Substitutions in a minibinder against a bacterial L-2-amino-thiazoline-4-carboxylic acid hydrolase

Target sequence: MTSTHDRPRVIFPKDWSFDLSDELVDRIRGEFEPDDVVAELAPKVAGKPIGEAEGIARAYFEEFGRRWMDRAIELGEVFADRTYLNLKAAVAKTGEMGFPLIPERFIEVAYLSTQPIYSLPIVEASRDAFVFKMVFCDTIAELREQCGDELADRLPCSNGCLAAVDRAFSATGYPADVVQDASVVGGEFCQFTARPRAG

Starting binder sequence: MSFNELVLVGAEFLVQGPLSIEEVRSSYDDPRPLAELLEEYFEEEGIEISEEDLKDTTKTIIGLALIFEDPEQIEAIAKELAED

All structures and effects on binding described here came from structure prediction, not from laboratory measurement.

1. With L66F and F68E applied, predicted binding to the target was enhanced. In binder helix 4, Leu66 had rested against the target's Leu101. Phe66 kept that contact and spread over Gly98, Pro100, Ala125, Ser126 and Arg127, a patch that plausibly suited a broad ring. In the following binder loop, Glu68 gave up the contacts of Phe68 with the target's Ala90, Thr94 and Glu96. Both substitutions entered the current lead.

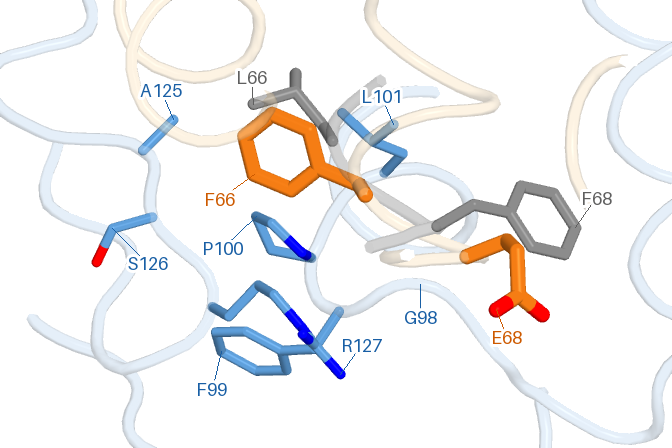
L66F and F68E near target Pro100, Leu101, Ala125 and Arg127, with old side chains gray, new ones orange and target residues blue. Throughout, dashed lines are the polar contacts of just the one model drawn; the discussion ignores those that don't recur across predictions.

2. Predicted affinity for the P31N and T60S mutant: improved. In binder helix 3, Pro31 had lain against target Trp16, whereas Asn31 contacted Asp15 and formed a backbone-mediated hydrogen bond with it. Binder Tyr28 also bonded to the Asp15 backbone. In helix 4, Ser60 lost the hydrogen bond Thr60 had made to target Thr83. Better pairing with the target loop may have outweighed that loss, and both substitutions were carried forward.

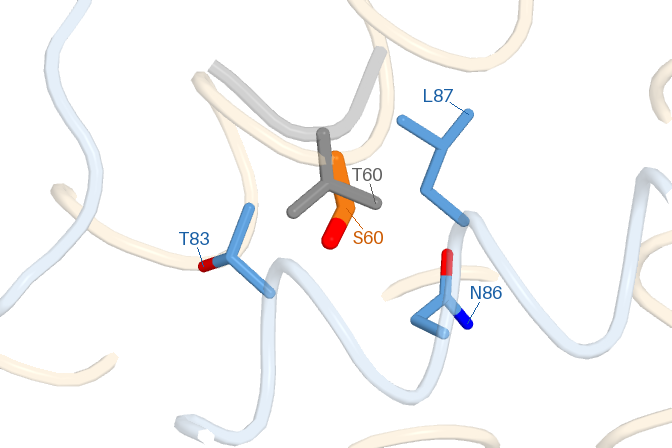
T60S beside target Thr83, Asn86 and Leu87.

3. According to the prediction, D29S made the binder worse at holding the target. Asp29, in binder helix 2, had shared a main-chain hydrogen bond with target Asp15. Ser29 made no lasting contact, and binder Tyr28 and Asn31 lost their bonds to Asp15 too. The aspartate may have helped shape this stretch of backbone, and it was retained.

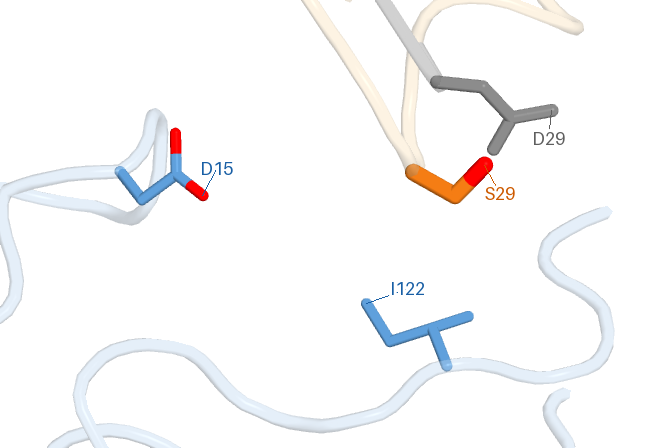
D29S with target Asp15 and Ile122.

4. When D70S was made, the binder was expected to bind better. Neither Asp70 nor Ser70, in a binder loop, contacted the target consistently, so direct contacts did not explain the gain. Elsewhere, binder Tyr28 settled against target Glu104 and binder Phe66 against Ala125, while the bond from binder Asp29 to Asp15 disappeared. The effect was presumably indirect. This mutant became the current lead.

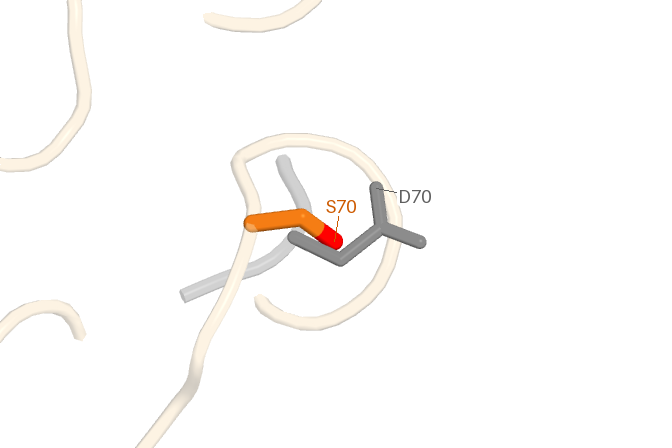
D70S, with no target residue near enough to draw.

5. With N31P and I67F applied, predicted binding was reduced. Restoring proline to the binder kept contact with target Trp16 but removed the bond to Asp15, and binder Tyr28 came away from Trp16. In helix 4, Phe67 covered the target's Leu87, Ala90 and Val91, as isoleucine had, and also reached Glu96, Met97 and Gly98. The wider coverage apparently did not offset the losses, and neither substitution was kept.

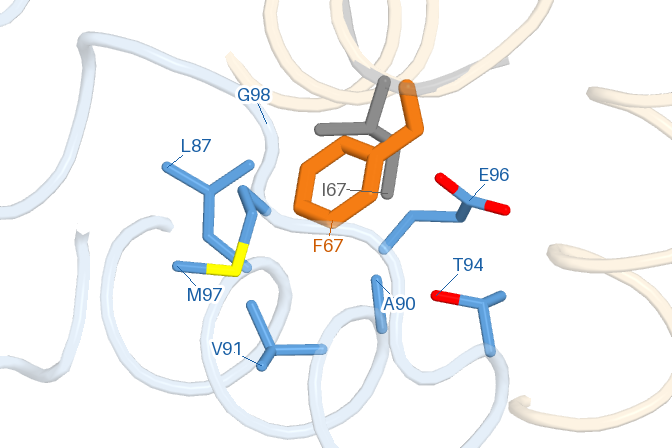
I67F among target Leu87, Ala90, Val91 and Met97.

6. Predicted affinity for L64W with F66H: severely compromised. In binder helix 4, Leu64 had only grazed the target, while Trp64 pressed against Ala90 and Met97. Of the target patch under Phe66, the smaller, more polar His66 retained just Ala125, and the binder shifted position. Either added bulk or lost hydrophobic contact could have been responsible. The current lead stood.

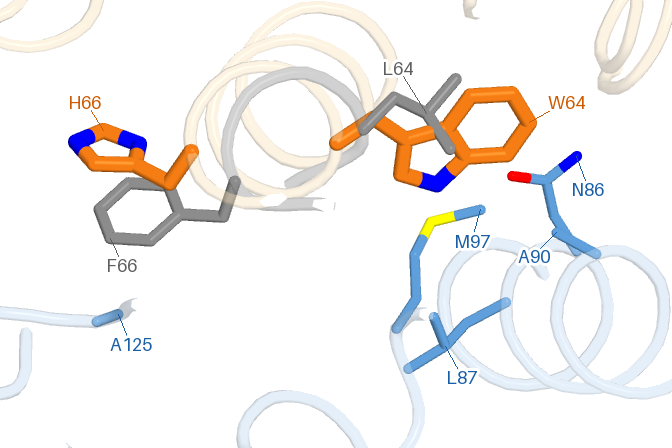
L64W and F66H near target Ala90, Met97 and Ala125, with the old binder superimposed on the new pose.

7. According to the prediction, I77W with L81Y made the binder far worse at holding the target, and no reliable binding arrangement emerged. In binder helix 5, Ile77 and Leu81 had together covered the target's Ala89, Ala90, Lys93 and Thr94. Large aromatic rings may not have fitted between these closely apposed helices. The pair was discarded.

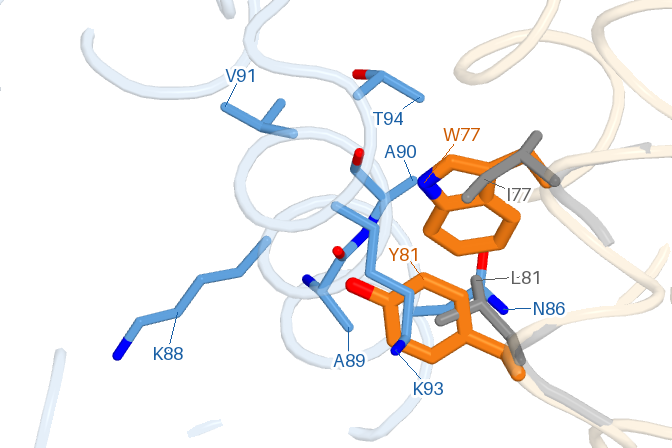
I77W and L81Y overlaid on the current lead's pose, near target Ala89, Ala90, Lys93 and Thr94.

8. When N31A and S60L were made, the binder was expected to bind much worse. Binder Ala31 touched target Trp16 but lost the bond to Asp15. Ser60 had lightly brushed target Thr83 and Asn86, whereas Leu60 skimmed Met97. The binder moved, and its Asn4 lost a hydrogen bond to Asn86. Crowding at position 60 was one possible cause. Neither substitution was adopted.

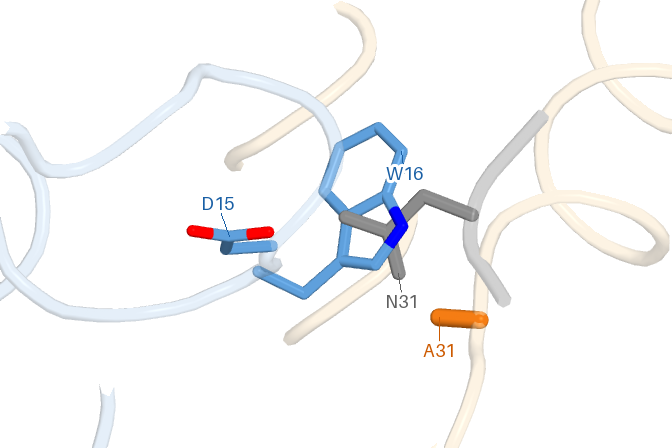
N31A beside target Asp15 and Trp16.

9. With N31L and E69D applied, predicted binding was greatly reduced, and the mutant could not be placed with confidence. Binder Asn31 had contacted target Asp15 and Trp16, and Glu69, in a binder loop, had formed a salt bridge with target Arg127. Leucine removed a polar side chain, while aspartate kept the charge but shortened its reach. Either might have mattered, and both were dropped.

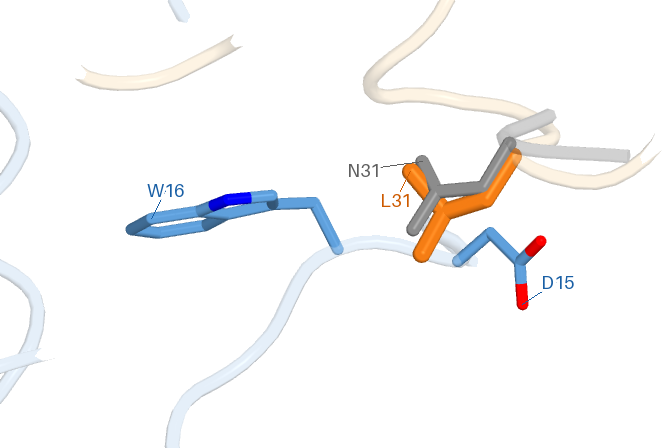
N31L overlaid on the current lead's pose, near target Asp15 and Trp16.

10. Predicted affinity for F3E with G63I: severely compromised, with no trustworthy model of the complex. Phe3, in binder helix 1, had leaned on target Arg82. Gly63, in helix 4, had sat just within reach of target Trp16, Leu87 and Leu101. Glutamate could in principle pair with arginine, but it cost the ring, and branched isoleucine may have found no room. The current lead was unchanged.

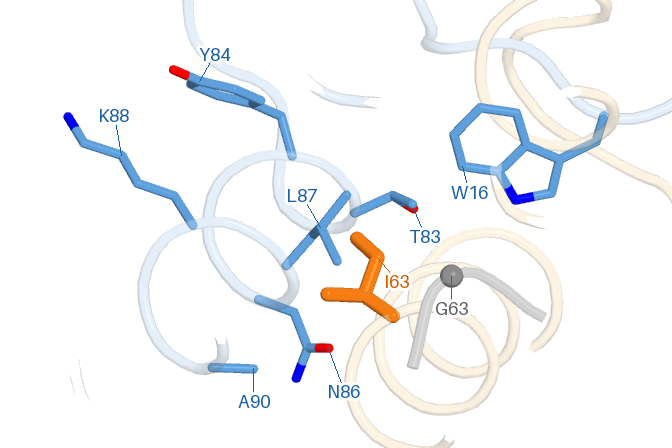
G63I overlaid on the current lead's pose, near target Trp16, Thr83 and Leu87.

11. According to the prediction, E52D with S60H made the binder far worse at holding the target, leaving its placement uncertain. Both positions lay in binder helix 4, where Glu52 had made marginal contact with target Arg82, and Ser60 with Thr83 and Asn86. Histidine's bulk seemed the likelier problem, although aspartate also favors helices less than glutamate does. Neither was kept.

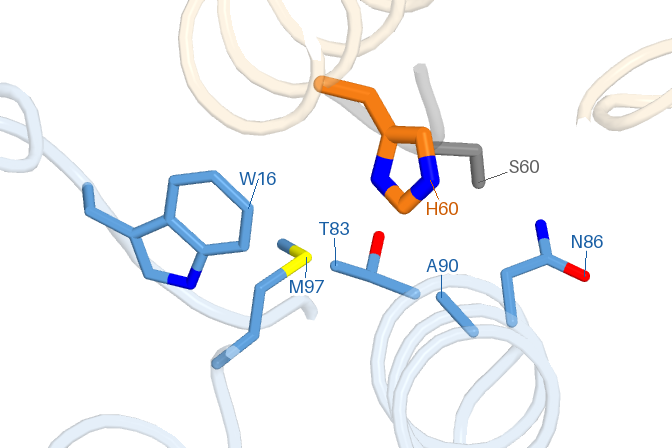
S60H near target Trp16, Thr83 and Asn86.

12. When Y28H and S60Q were made, the binder was expected to bind worse. Tyr28, in binder helix 2, had nestled among the target's Trp16, Leu101, Glu104, Ile122 and Ala125. His28 still hydrogen-bonded to Trp16 and Glu104 but lost Leu101 and Ile122. Binder Gln60 gained a hydrogen bond to target Asn86, which apparently could not replace the larger ring's packing. The mutant was set aside.

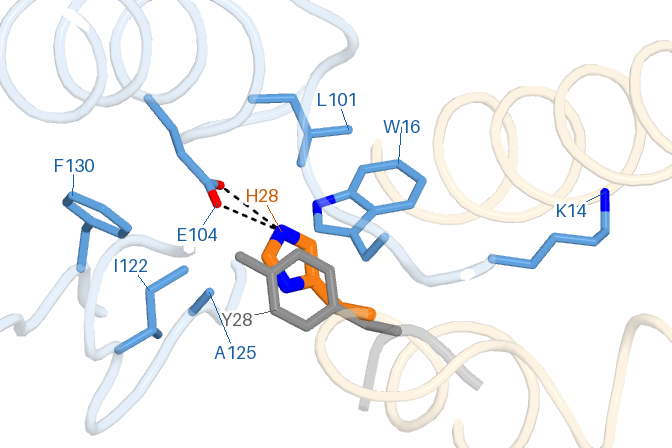
Y28H among target Trp16, Leu101, Glu104, Ile122 and Ala125.

13. With F66L and D84E applied, predicted binding was greatly reduced. Back at binder position 66, leucine touched only target Leu101, surrendering Pro100, Ala125, Ser126 and the bond to Arg127. At the binder's C-terminus, Glu84 preserved the salt bridge of Asp84 with target Lys93. The lost phenylalanine was therefore the more probable cause, and the current lead stayed.

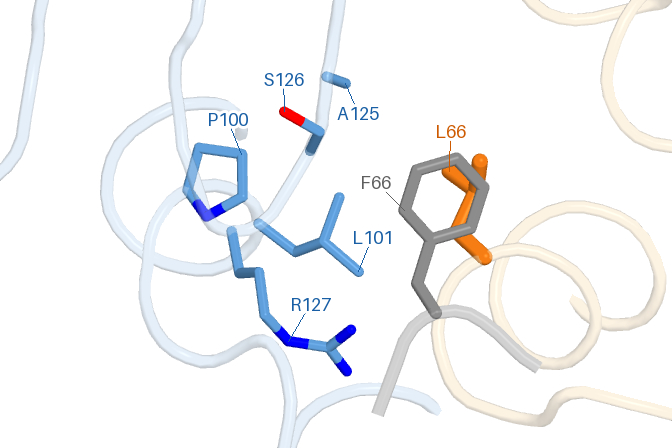
F66L beside target Pro100, Leu101, Ala125, Ser126 and Arg127.

14. Predicted affinity for F3Y: essentially unaltered. Binder Tyr3 lay against target Arg82 just as Phe3 had. Either ring could offer a flat face to the arginine, and the added hydroxyl formed no new interaction with the target. Phenylalanine remained in the current lead.

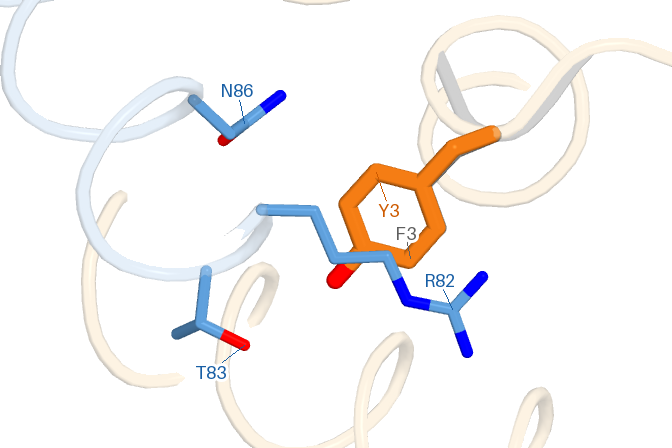
F3Y beside target Arg82, Thr83 and Asn86.

15. According to the prediction, F3M with E80R made the binder far worse at holding the target. Binder Met3 lost contact with target Arg82. In binder helix 5, Glu80 had touched target Lys93, but Arg80 found no stable partner, and the binder changed position. Losing the ring and placing a positive charge near lysine were both plausible causes. The pair was rejected.

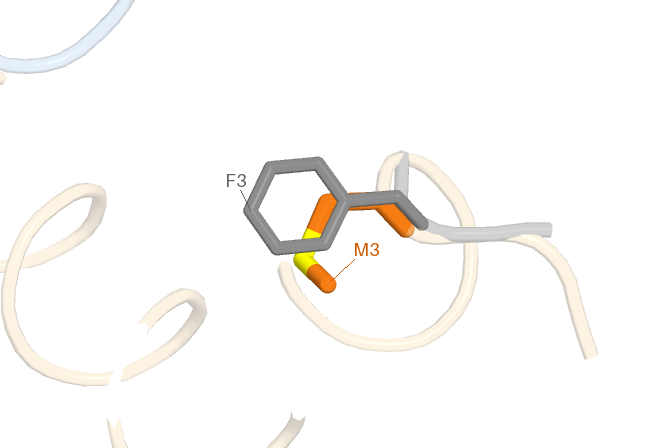
F3M with the old binder superimposed on the new pose and no target residue near enough to draw.

16. When F3L and E68D were made, the binder was expected to bind much worse, and no dependable pose was obtained. Leucine removed the binder ring that had lain against target Arg82. Binder Glu68 had sat near the like-charged target Glu96, and aspartate kept that charge. The result again suggested a preference for an aromatic residue at position 3, without isolating it. Neither substitution was retained.

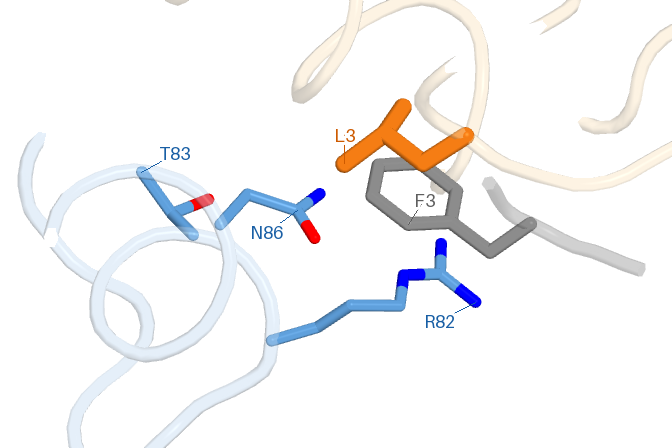
F3L near target Arg82, Thr83 and Asn86.

17. With N31K and L81H applied, predicted binding was greatly reduced. Binder Lys31 formed no salt bridge with target Asp15 and only grazed Trp16, while binder Tyr28 lost its hold on Trp16 and its packing against Glu104. His81 kept the contacts of Leu81 and added a hydrogen bond to target Asn86. The damage thus seemed to center on the Trp16 loop. The current lead was kept.

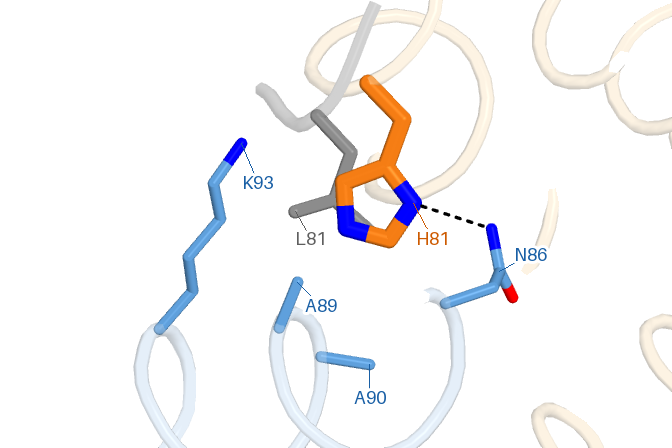
L81H beside target Asn86, Ala89, Ala90 and Lys93.

18. Predicted affinity for L64M with E69K: compromised. Binder Met64 rested more firmly on target Ala90 than leucine had. Reversing the charge at binder position 69 exchanged the salt bridge with target Arg127 for one with Glu96, and binder Tyr28 lost its main-chain bond to Trp16. The new pairing may have been a poorer anchor. Neither substitution was adopted.

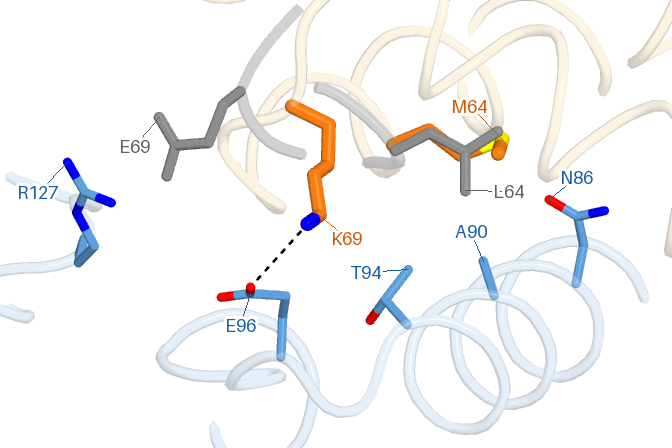
L64M and E69K near target Ala90, Thr94, Glu96 and Arg127.

The best design overall was mutant 4, carrying P31N, T60S, L66F, F68E and D70S. It was predicted to bind far better than the starting binder, with a confidently modelled interface.

Final binder sequence: MSFNELVLVGAEFLVQGPLSIEEVRSSYDDNRPLAELLEEYFEEEGIEISEEDLKDTTKSIIGLAFIEESPEQIEAIAKELAED

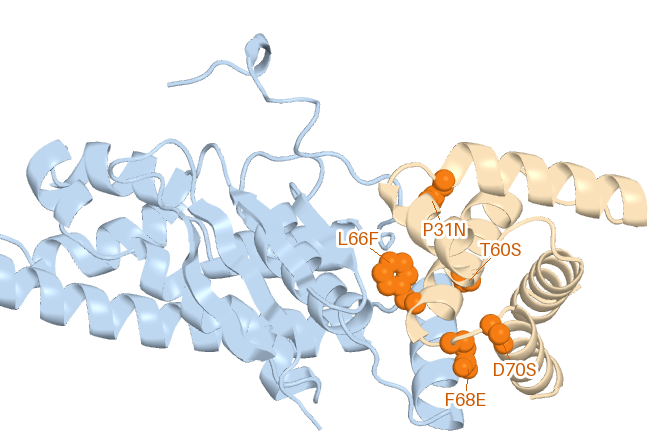
The final complex, with the target pale blue, the binder pale orange and side chains that differ from the start as orange spheres.

The predictions favored large binder rings in the target region around Leu101 and Ala125: Phe66, reaching Pro100, and Tyr28, reaching Ile122 and hydrogen-bonding to Glu104. They favored Asn31 against the target's Asp15 and Trp16, supported by binder Asp29, and phenylalanine or tyrosine at binder position 3 against target Arg82. Aliphatic binder residues Ile67, Ile77 and Leu81 covered the target helix around Ala90. Acidic binder residues met the target's positive charges, with Asp53 and Asp56 at Arg82, Glu69 at Arg127 and Asp84 at Lys93. Serine was preferred to aspartate at binder position 70, despite making no steady contact.

The predictions disfavored binders with bulky residues at positions 60 and 63, large rings at 64, 77 and 81, positive charges at 69 and 80, or replacements for Asn31 and the rings at 28 and 66. Nonaromatic residues at position 3 also fared poorly. These cautions came from paired substitutions, so each individual assignment remained an inference.